Q: The target is glucosamine-6-phosphate deaminase 1 from Bacteroidota: MDRYPVDIVCLGIGENGHIAFNDPPVADFKDPELVKVVKLDMACRQQQVNENLFTGIGLVPTHAITVTIPALLKAKYMFCMVPAQNKAEAVYHTLNNDISEECPATILRTKKDAVLYLDKESASLLN

The starting minibinder is: GRHFYIDLDADDDDNYAYLVQIRLGPDDDDDDLDYELIKVPKLPPGSRIIMVQFDFKRNHLLLITNDGDIYILDQKTKKVTVRRRN

Predicted starting complex, target first:
Amino acid sequence: MDRYPVDIVCLGIGENGHIAFNDPPVADFKDPELVKVVKLDMACRQQQVNENLFTGIGLVPTHAITVTIPALLKAKYMFCMVPAQNKAEAVYHTLNNDISEECPATILRTKKDAVLYLDKESASLLN
Amino acid sequence: GRHFYIDLDADDDDNYAYLVQIRLGPDDDDDDLDYELIKVPKLPPGSRIIMVQFDFKRNHLLLITNDGDIYILDQKTKKVTVRRRN
């Protein structure tokens, strides 16, 4: 990553504040790795069933590959698209919570020139 | 907590909606969020943005929908145009 920095990152924000697969249990703002394998918690695996990506929890992978948070933050440009009502609480927390791995997206407030795009629904708790 | 007051229903135009753009950053005097409202053509019912791309040369953000439409946001002018698939 240092030799070939990522110029652009386009993200969403998860309902629990995750970015990429850096859910709160595995989010590490000081991660020395650029990419890592993470264990998915039961809530994340159930969400994939609820979104019809898998028909049952037993078919959901237990692990995923993620770009780490420090590696994401190295991008020159960061654009976060976060539409819809189910994201409204995560948006509120991202903007208002203390910056911590408990809501990983809060770190984006330290990123110079990161841009967040919301719709009426996802901004509803800000207004 | 941080709040800002926006009347997202102030525009009576049925063909348009607002996208809220918030610039984040480490500036700590920020009870005032740095935000703008971007007027965008409404997505057709059932349409949603599934992909975001950035055109470096034109400084455009491309929002691609499940219907294949492309919403082209000019980052300097904040104007949005739509290229329909058909």
């Amino acid at each position: 990553m240092d030799r070939y920095p990522v110029d652009i990152v386009c993200l969403g924000i998860g309902e629990n504040g995750h970015i990429a697969f850096n859910d709160p249990p595995v989010a590490d703002f000081k991660d020395p790795e650029l990419v890592k394998v993470v264990k998915l918690d039961m809530a994340c695996r159930q969400q994939q069933v609820n979104e019809n990506l898998f028909t049952g929890i037993g078919l959901v992978p237990t692990h995923a590959i993620t770009v780490t948070i420090p590696a994401l933050l190295k991008a020159k440009y960061m654009f976060c698209m976060v539409p819809a009502q189910n994201k409204a609480e995560a948006v509120y927390h991202t903007l208002n919570n203390d910056i911590s791995e408990e809501c990983p997206a809060t770190i984006l407030r330290t990123k110079k020139d990161a841009v967040l795009y919301l719709d009426k629904e996802s901004a509803s708790l800000l207004n | 907590g941080r709040h800002f007051y926006i009347d997202l229903d102030a525009d009576d135009d049925d063909n348009y909606a607002y996208l809220v753009q918030i610039r984040l950053g480490p500036d700590d005097d920020d009870d005032d969020l740095d935000y703008e409202l971007i007027k965008v053509p409404k997505l057709p019912p059932g349409s949603r943005i599934i992909m975001v791309q950035f055109d470096f040369k034109r400084n455009h953000l491309l929002l691609i929908t499940n219907d294949g439409d492309i919403y082209i946001l000019d980052q300097k002018t904040k104007k949005v145009t739509v290229r329909r698939r058909n």

A: All structures and binding outcomes discussed here are computed predictions, not measurements.

Q: In the binder, loop residue Arg2 hydrogen-bonds through its backbone to target Asn96 and lies near the like-charged target Arg109, while strand residue Leu63 rests against target Met81. How do you rate Arg2→Trp/Leu63→Gln?

A: Harmful, most likely, so the starting design remains the current lead. Trp2 only grazes target Leu126, Gln63 hardly reaches Met81, and binder Ile6 loses its hydrogen bond to target Asn127. Polar glutamine may be a poor partner for methionine.

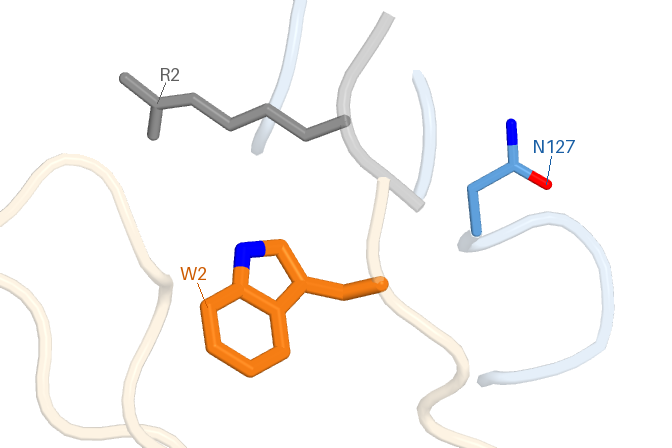
Arg2→Trp near target Asn127, with the old binder overlaid on the new pose, the old side chain gray, the new one orange and target residues blue. Only one of the repeated predictions is pictured each time, with dashes for its possible hydrogen bonds; the description keeps to bonds found in a majority of the models.

Q: Loop residue His3 brushes target Leu126, and Val20, in the first strand, pairs backbones with target Leu118 and leans on it. With His3→Leu/Val20→Phe, should we expect improvement?

A: No, expect a steep decline. Leu3 makes no lasting contact. Phe20 adds target Asp119, Lys120 and Ala123, but binder Ile6, Leu8 and Asp9 lose interactions, including a salt bridge to Lys120. The ring may crowd out that loop.

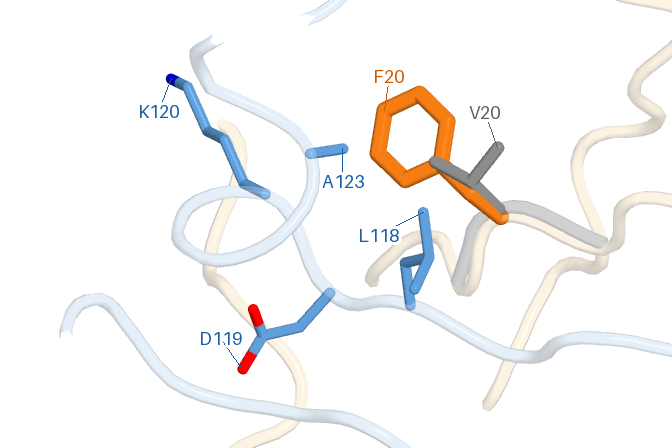
Val20→Phe with target Leu118, Asp119, Lys120 and Ala123.

Q: Loop residues Phe4 and Leu24 meet target Leu126 and target Leu108 and Ala114, respectively. Strand residue Phe54 covers target Ile8 and Phe79. Is Phe4→Leu/Leu24→Tyr/Phe54→Tyr harmful or helpful?

A: Very harmful, the prediction suggests. The variant cannot be placed reliably on the target, so contacts cannot explain the result.

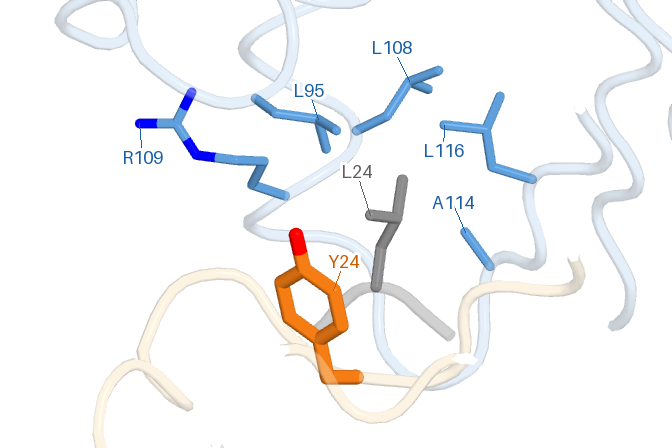
Leu24→Tyr, overlaid on the earlier design's pose, with target Leu95, Leu108, Ala114 and Leu116.

Q: Strand residue Val52 touches target Cys10 and Met81, and loop residue Phe56 touches target Ile8 and Tyr77. Could Val52→Thr/Phe56→Pro give a tighter hold?

A: Yes, a tighter hold is predicted, and this becomes the current lead. Thr52 keeps Cys10, Pro56 keeps Ile8, and binder Leu24 gains a backbone hydrogen bond with target Asp113. Proline may stiffen its loop, though neither replacement is tested alone.

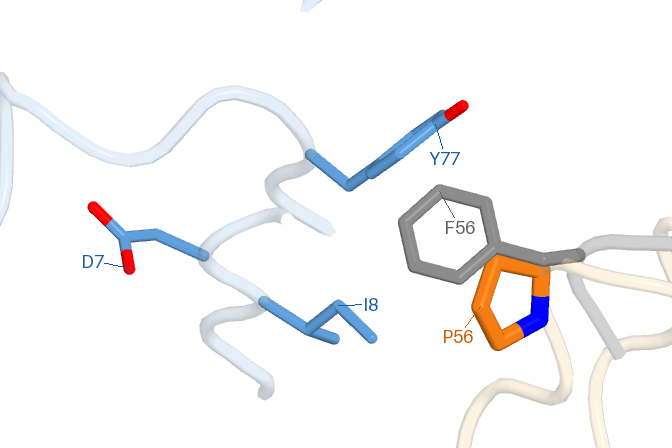
Phe56→Pro with target Asp7, Ile8 and Tyr77.

Q: Loop residue Leu8 lies against target Lys120, and Val20 against target Leu118. How does Leu8→Phe/Val20→Leu fare compared with the current lead?

A: It fares better in the prediction, and both are carried forward. Phe8 spreads across target Asp119, Lys120 and Ala123, Leu20 preserves the backbone pairing, and binder Phe4 gains target Leu95. This patch may accept a ring more readily from position 8 than from 20.

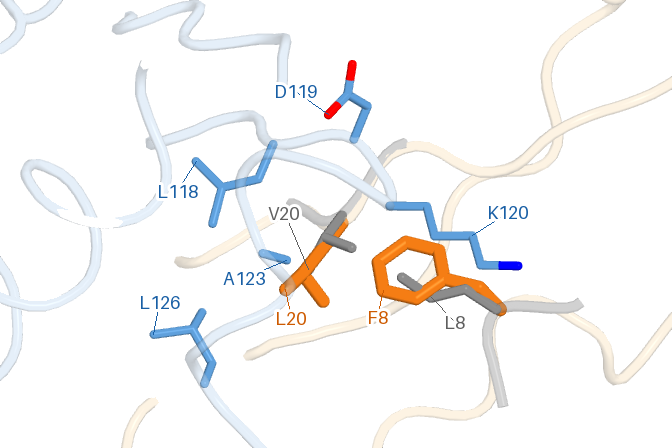
Val20→Leu/Leu8→Phe with target Leu118, Asp119, Lys120, Ala123 and Leu126.

Q: Strand residue Gln21 contacts target Val115 and hydrogen-bonds to target Tyr117. In the following loop, Gly25 skims target Arg109, Lys111 and Lys112, while Asp28 has no stable partner. What does Gln21→Arg/Gly25→Asn/Asp28→Pro do?

A: It enhances predicted binding, and all three join the current lead. Arg21 keeps glutamine's contacts, and Pro28 stays off the target. Asn25 settles along target Arg109, Thr110 and Lys111, hydrogen-bonding to the Thr110 backbone. That anchor may help offset the hydrogen bonds that binder Arg2 loses.

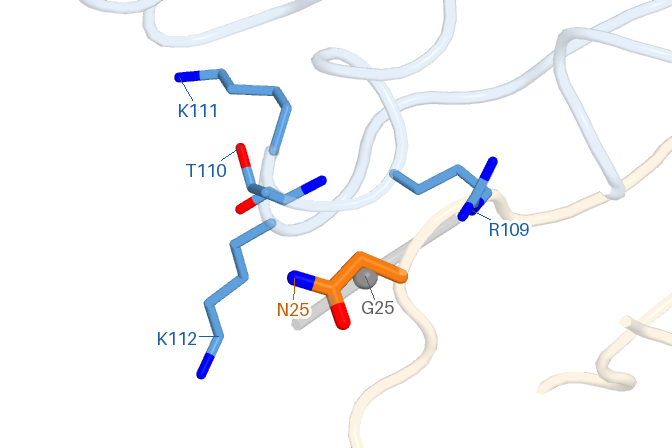
Gly25→Asn with target Arg109, Thr110, Lys111 and Lys112.

Q: Phe4 touches target Leu95 and Leu126, strand residue Ile22 pairs with target Leu116, and Phe54 covers target Ile8, Tyr77 and Phe79. How do you rate Phe4→Met/Ile22→Tyr/Phe54→Val?

A: Very harmful, most likely. Met4 loses Leu95, which Tyr22 now touches. Val54 trades Tyr77 for target Cys10, and binder Pro56 loses its contacts. Removing both phenylalanines plausibly leaves these hydrophobic patches less well covered.

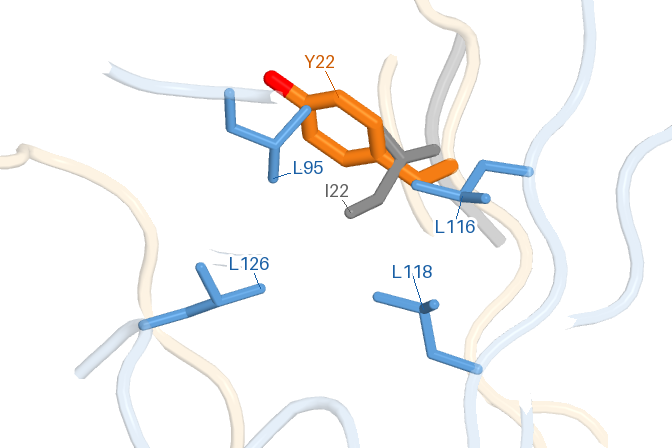
Ile22→Tyr with target Leu95, Leu116, Leu118 and Leu126.

Q: Strand residue Leu19 sits among target Met81, Tyr117 and Asp119, and Pro56 now meets target Ile8 and Tyr77. Should we expect Leu19→Ile/Pro56→Phe to improve the binder?

A: No, expect a large decline. Ile19 only skims target Tyr117 and Leu118, perhaps because branching close to the backbone fits poorly here. Phe56 keeps proline's partners, but binder Phe54 loses Tyr77.

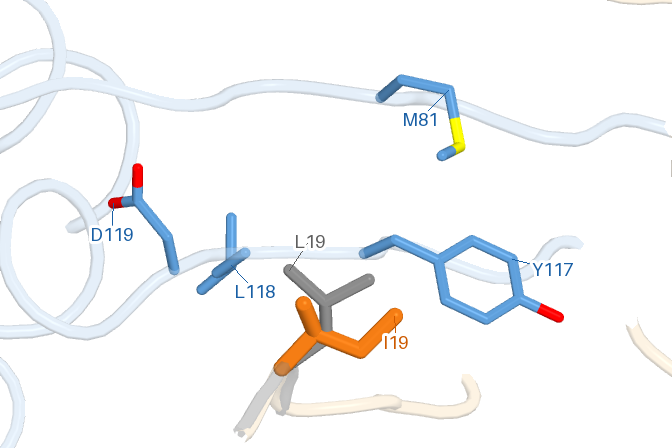
Leu19→Ile with target Met81, Tyr117, Leu118 and Asp119.

Q: With Phe4 on target Leu95 and Leu126, and Leu19 in that same niche, is Phe4→Trp/Leu19→Phe harmful or helpful?

A: Neither, by the prediction, so the current lead stays. Trp4 retains both leucines, and Phe19 keeps target Tyr117 and Asp119 but not Met81. Both positions seem to tolerate larger aromatic side chains.

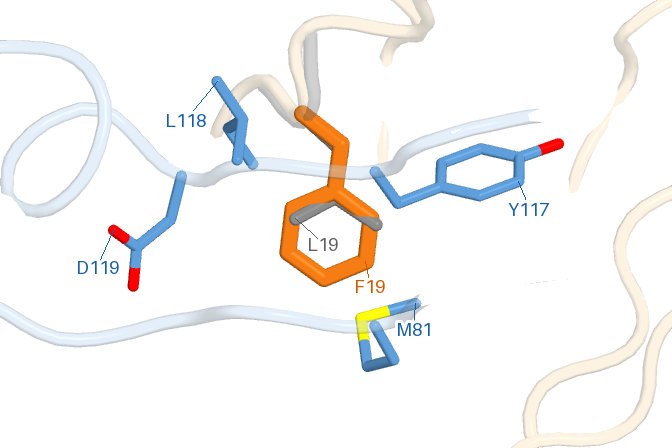
Leu19→Phe with target Met81, Tyr117, Leu118 and Asp119.

Q: Phe8 spans target Asp119, Lys120 and Ala123, and Asn25 lines target Arg109 through Lys111. Could Phe8→Ile/Asn25→Gly tighten the hold?

A: No, a looser hold is expected. Ile8 reaches only Lys120. Gly25 forms a backbone hydrogen bond with Arg109 but gives up asparagine's contacts. The lost coverage probably outweighs gains by binder Arg2 and Pro26.

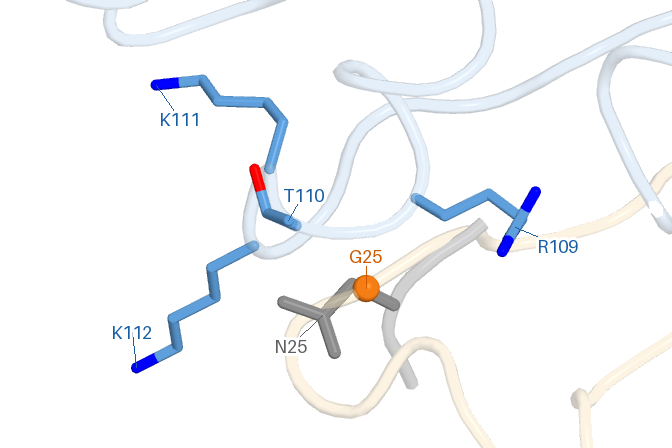
Asn25→Gly with target Arg109, Thr110, Lys111 and Lys112.

Q: Leu19 touches target Met81, Tyr117 and Asp119, while Leu24 nestles among target Leu108, Ala114 and Leu116. How does Leu19→Ala/Leu24→Val fare?

A: It is predicted to fare worse. Ala19 merely brushes target Leu118. Val24 exchanges Leu116 for target Arg109, and the hydrogen bond from binder Asn25 shifts there too. Both side chains may be too short to fill the space leucine occupies.

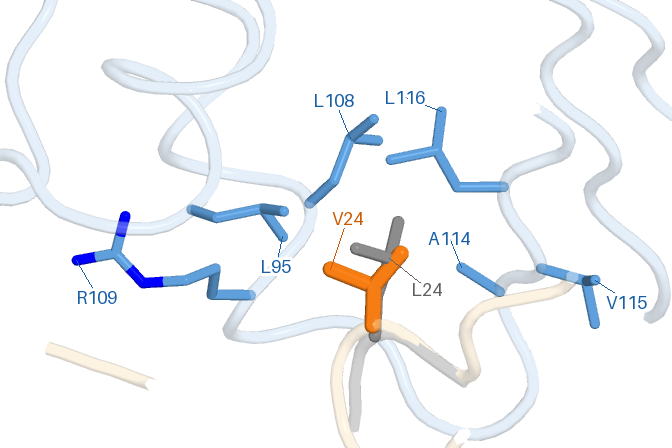
Leu24→Val with target Leu108, Arg109, Ala114 and Leu116.

Q: Phe8 lies over target Asp119, Lys120 and Ala123, and Thr52 meets target Cys10. What does Phe8→His/Thr52→Ser do to binding?

A: It impairs modelled binding. Ser52 keeps Cys10, but His8 finds no stable partner. Binder Asp9 loses its salt bridge, and binder Phe4 leaves its leucines for target Pro83. A more polar ring may fail to hold this loop in place.

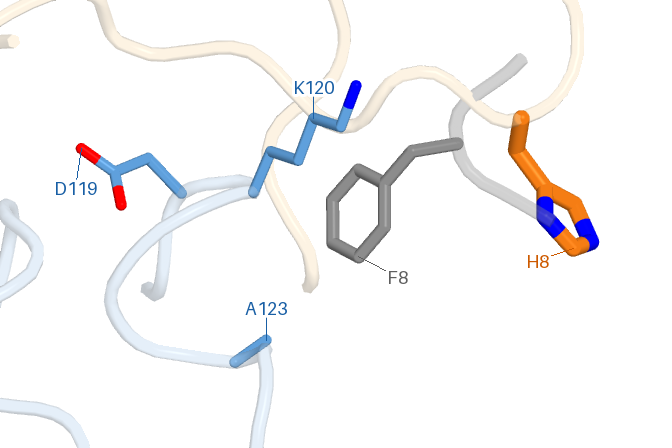
Phe8→His with target Asp119, Lys120 and Ala123.

Q: Leu20 pairs with target Leu118, and Asn25 hydrogen-bonds to target Thr110. How do you rate Leu20→Met/Asn25→Gln?

A: Harmful, most likely. Met20 keeps leucine's contacts, but Gln25 loses the hydrogen bond and only grazes the target loop. Its extra carbon may carry the amide past its partner. Binder Leu19 and Gln75 also lose some packing.

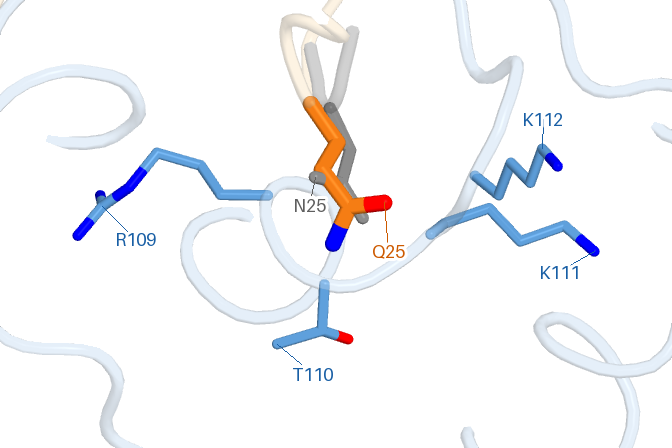
Asn25→Gln with target Arg109, Thr110, Lys111 and Lys112.

Q: In the binder's loops, Gly1 brushes target Asn96, Ile49 touches target Met81, and Gln75 rests on target Phe79 while hydrogen-bonding to target Tyr117. Should we expect improvement from Gly1→Asp/Ile49→Val/Gln75→Asp?

A: No, expect a decline. Asp1 settles against Asn96, and Asp75 keeps the hydrogen bond but loses Phe79. Val49 and binder Leu19 both miss Met81. The shorter side chains at 49 and 75 probably leave hydrophobic surface uncovered.

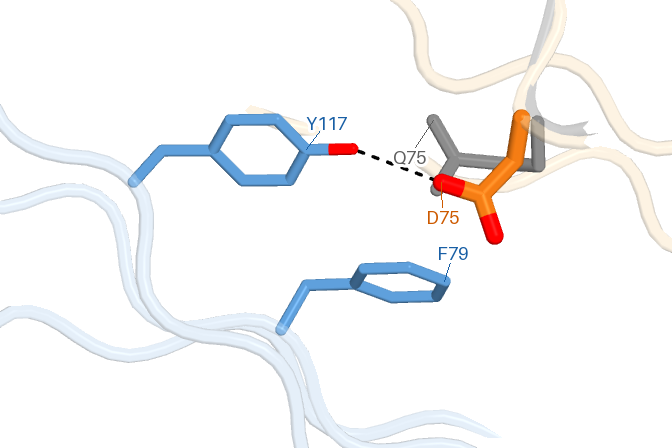
Gln75→Asp with target Phe79 and Tyr117.

Q: Arg21 and Gln75 both hydrogen-bond to target Tyr117. Is Arg21→Leu/Gln75→Leu harmful or helpful?

A: Very harmful, according to the prediction. Leu21 still touches target Val115 and Tyr117, and Leu75 touches target Phe79, but both hydrogen bonds vanish. Burying the tyrosine hydroxyl without a partner is a likely cost. Binder Phe54 and Pro56 also lose target Tyr77.

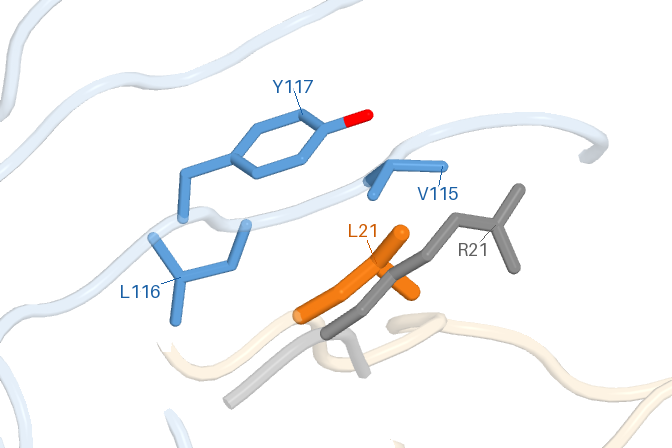
Arg21→Leu with target Val115, Leu116 and Tyr117.

Q: Leu20 leans on target Leu118, and Pro56 on target Ile8 and Tyr77. Could Leu20→Asp/Pro56→Leu give a tighter hold?

A: No, a much looser hold is predicted. Asp20 keeps only the backbone pairing, Leu56 keeps only Ile8, and binder Phe4 and Phe8 lose contacts. A charge beside Leu118 probably disrupts the hydrophobic cluster.

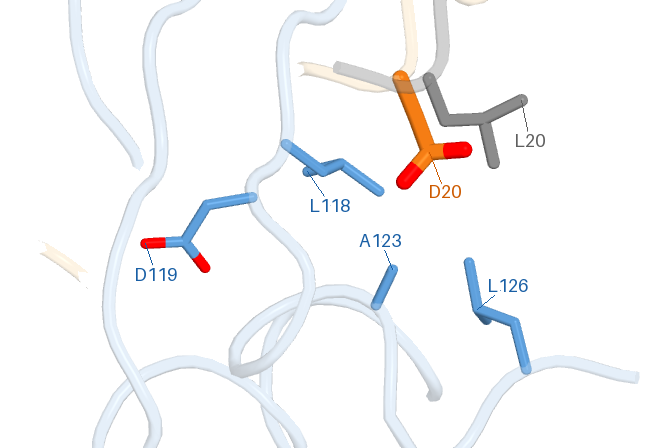
Leu20→Asp with target Leu118, Asp119, Ala123 and Leu126.

Q: Which design is best overall?

A: The current lead, carrying Leu8→Phe/Val20→Leu/Gln21→Arg/Gly25→Asn/Asp28→Pro/Val52→Thr/Phe56→Pro. It is predicted to bind far better than the start, with a confidently modelled interface. Its sequence is: GRHFYIDFDADDDDNYAYLLRIRLNPDPDDDDLDYELIKVPKLPPGSRIIMTQFDPKRNHLLLITNDGDIYILDQKTKKVTVRRRN

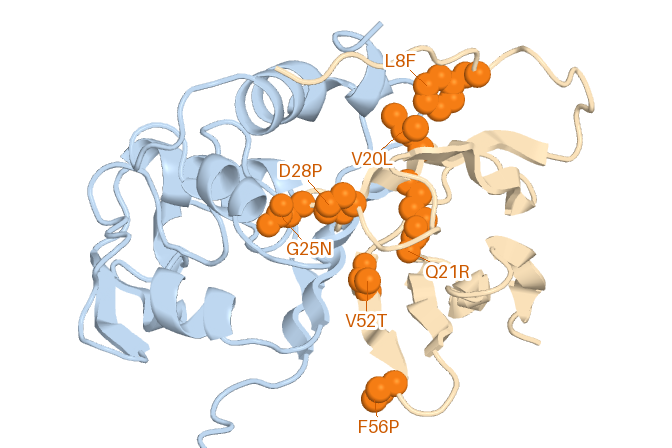
The final complex, with the target pale blue, the binder pale orange and side chains that differ from the start as orange spheres.

Q: What does this target want from a binder?

A: The predictions favor backbone pairing from binder positions 20, 22 and 24 to target Leu118, Leu116 and Ala114, with leucines at 19, 20 and 24 and isoleucine at 22. Around that core, they favor aromatic rings at binder positions 4, 8 and 54, threonine at 52 together with proline at 56, and hydrophobic side chains at 49 and 63 against target Met81. Polar groups belong where they have partners: binder Asn25 at the target Thr110 backbone, binder Arg21 and Gln75 around target Tyr117, and binder Asp9 beside target Lys120.

They disfavor stripping Tyr117 of its hydrogen bonds and, in the binder, a ring or negative charge at 20, short or beta-branched side chains at 19 and 24, and glycine or glutamine at 25. Because every round combines replacements, each single-position preference remains an inference.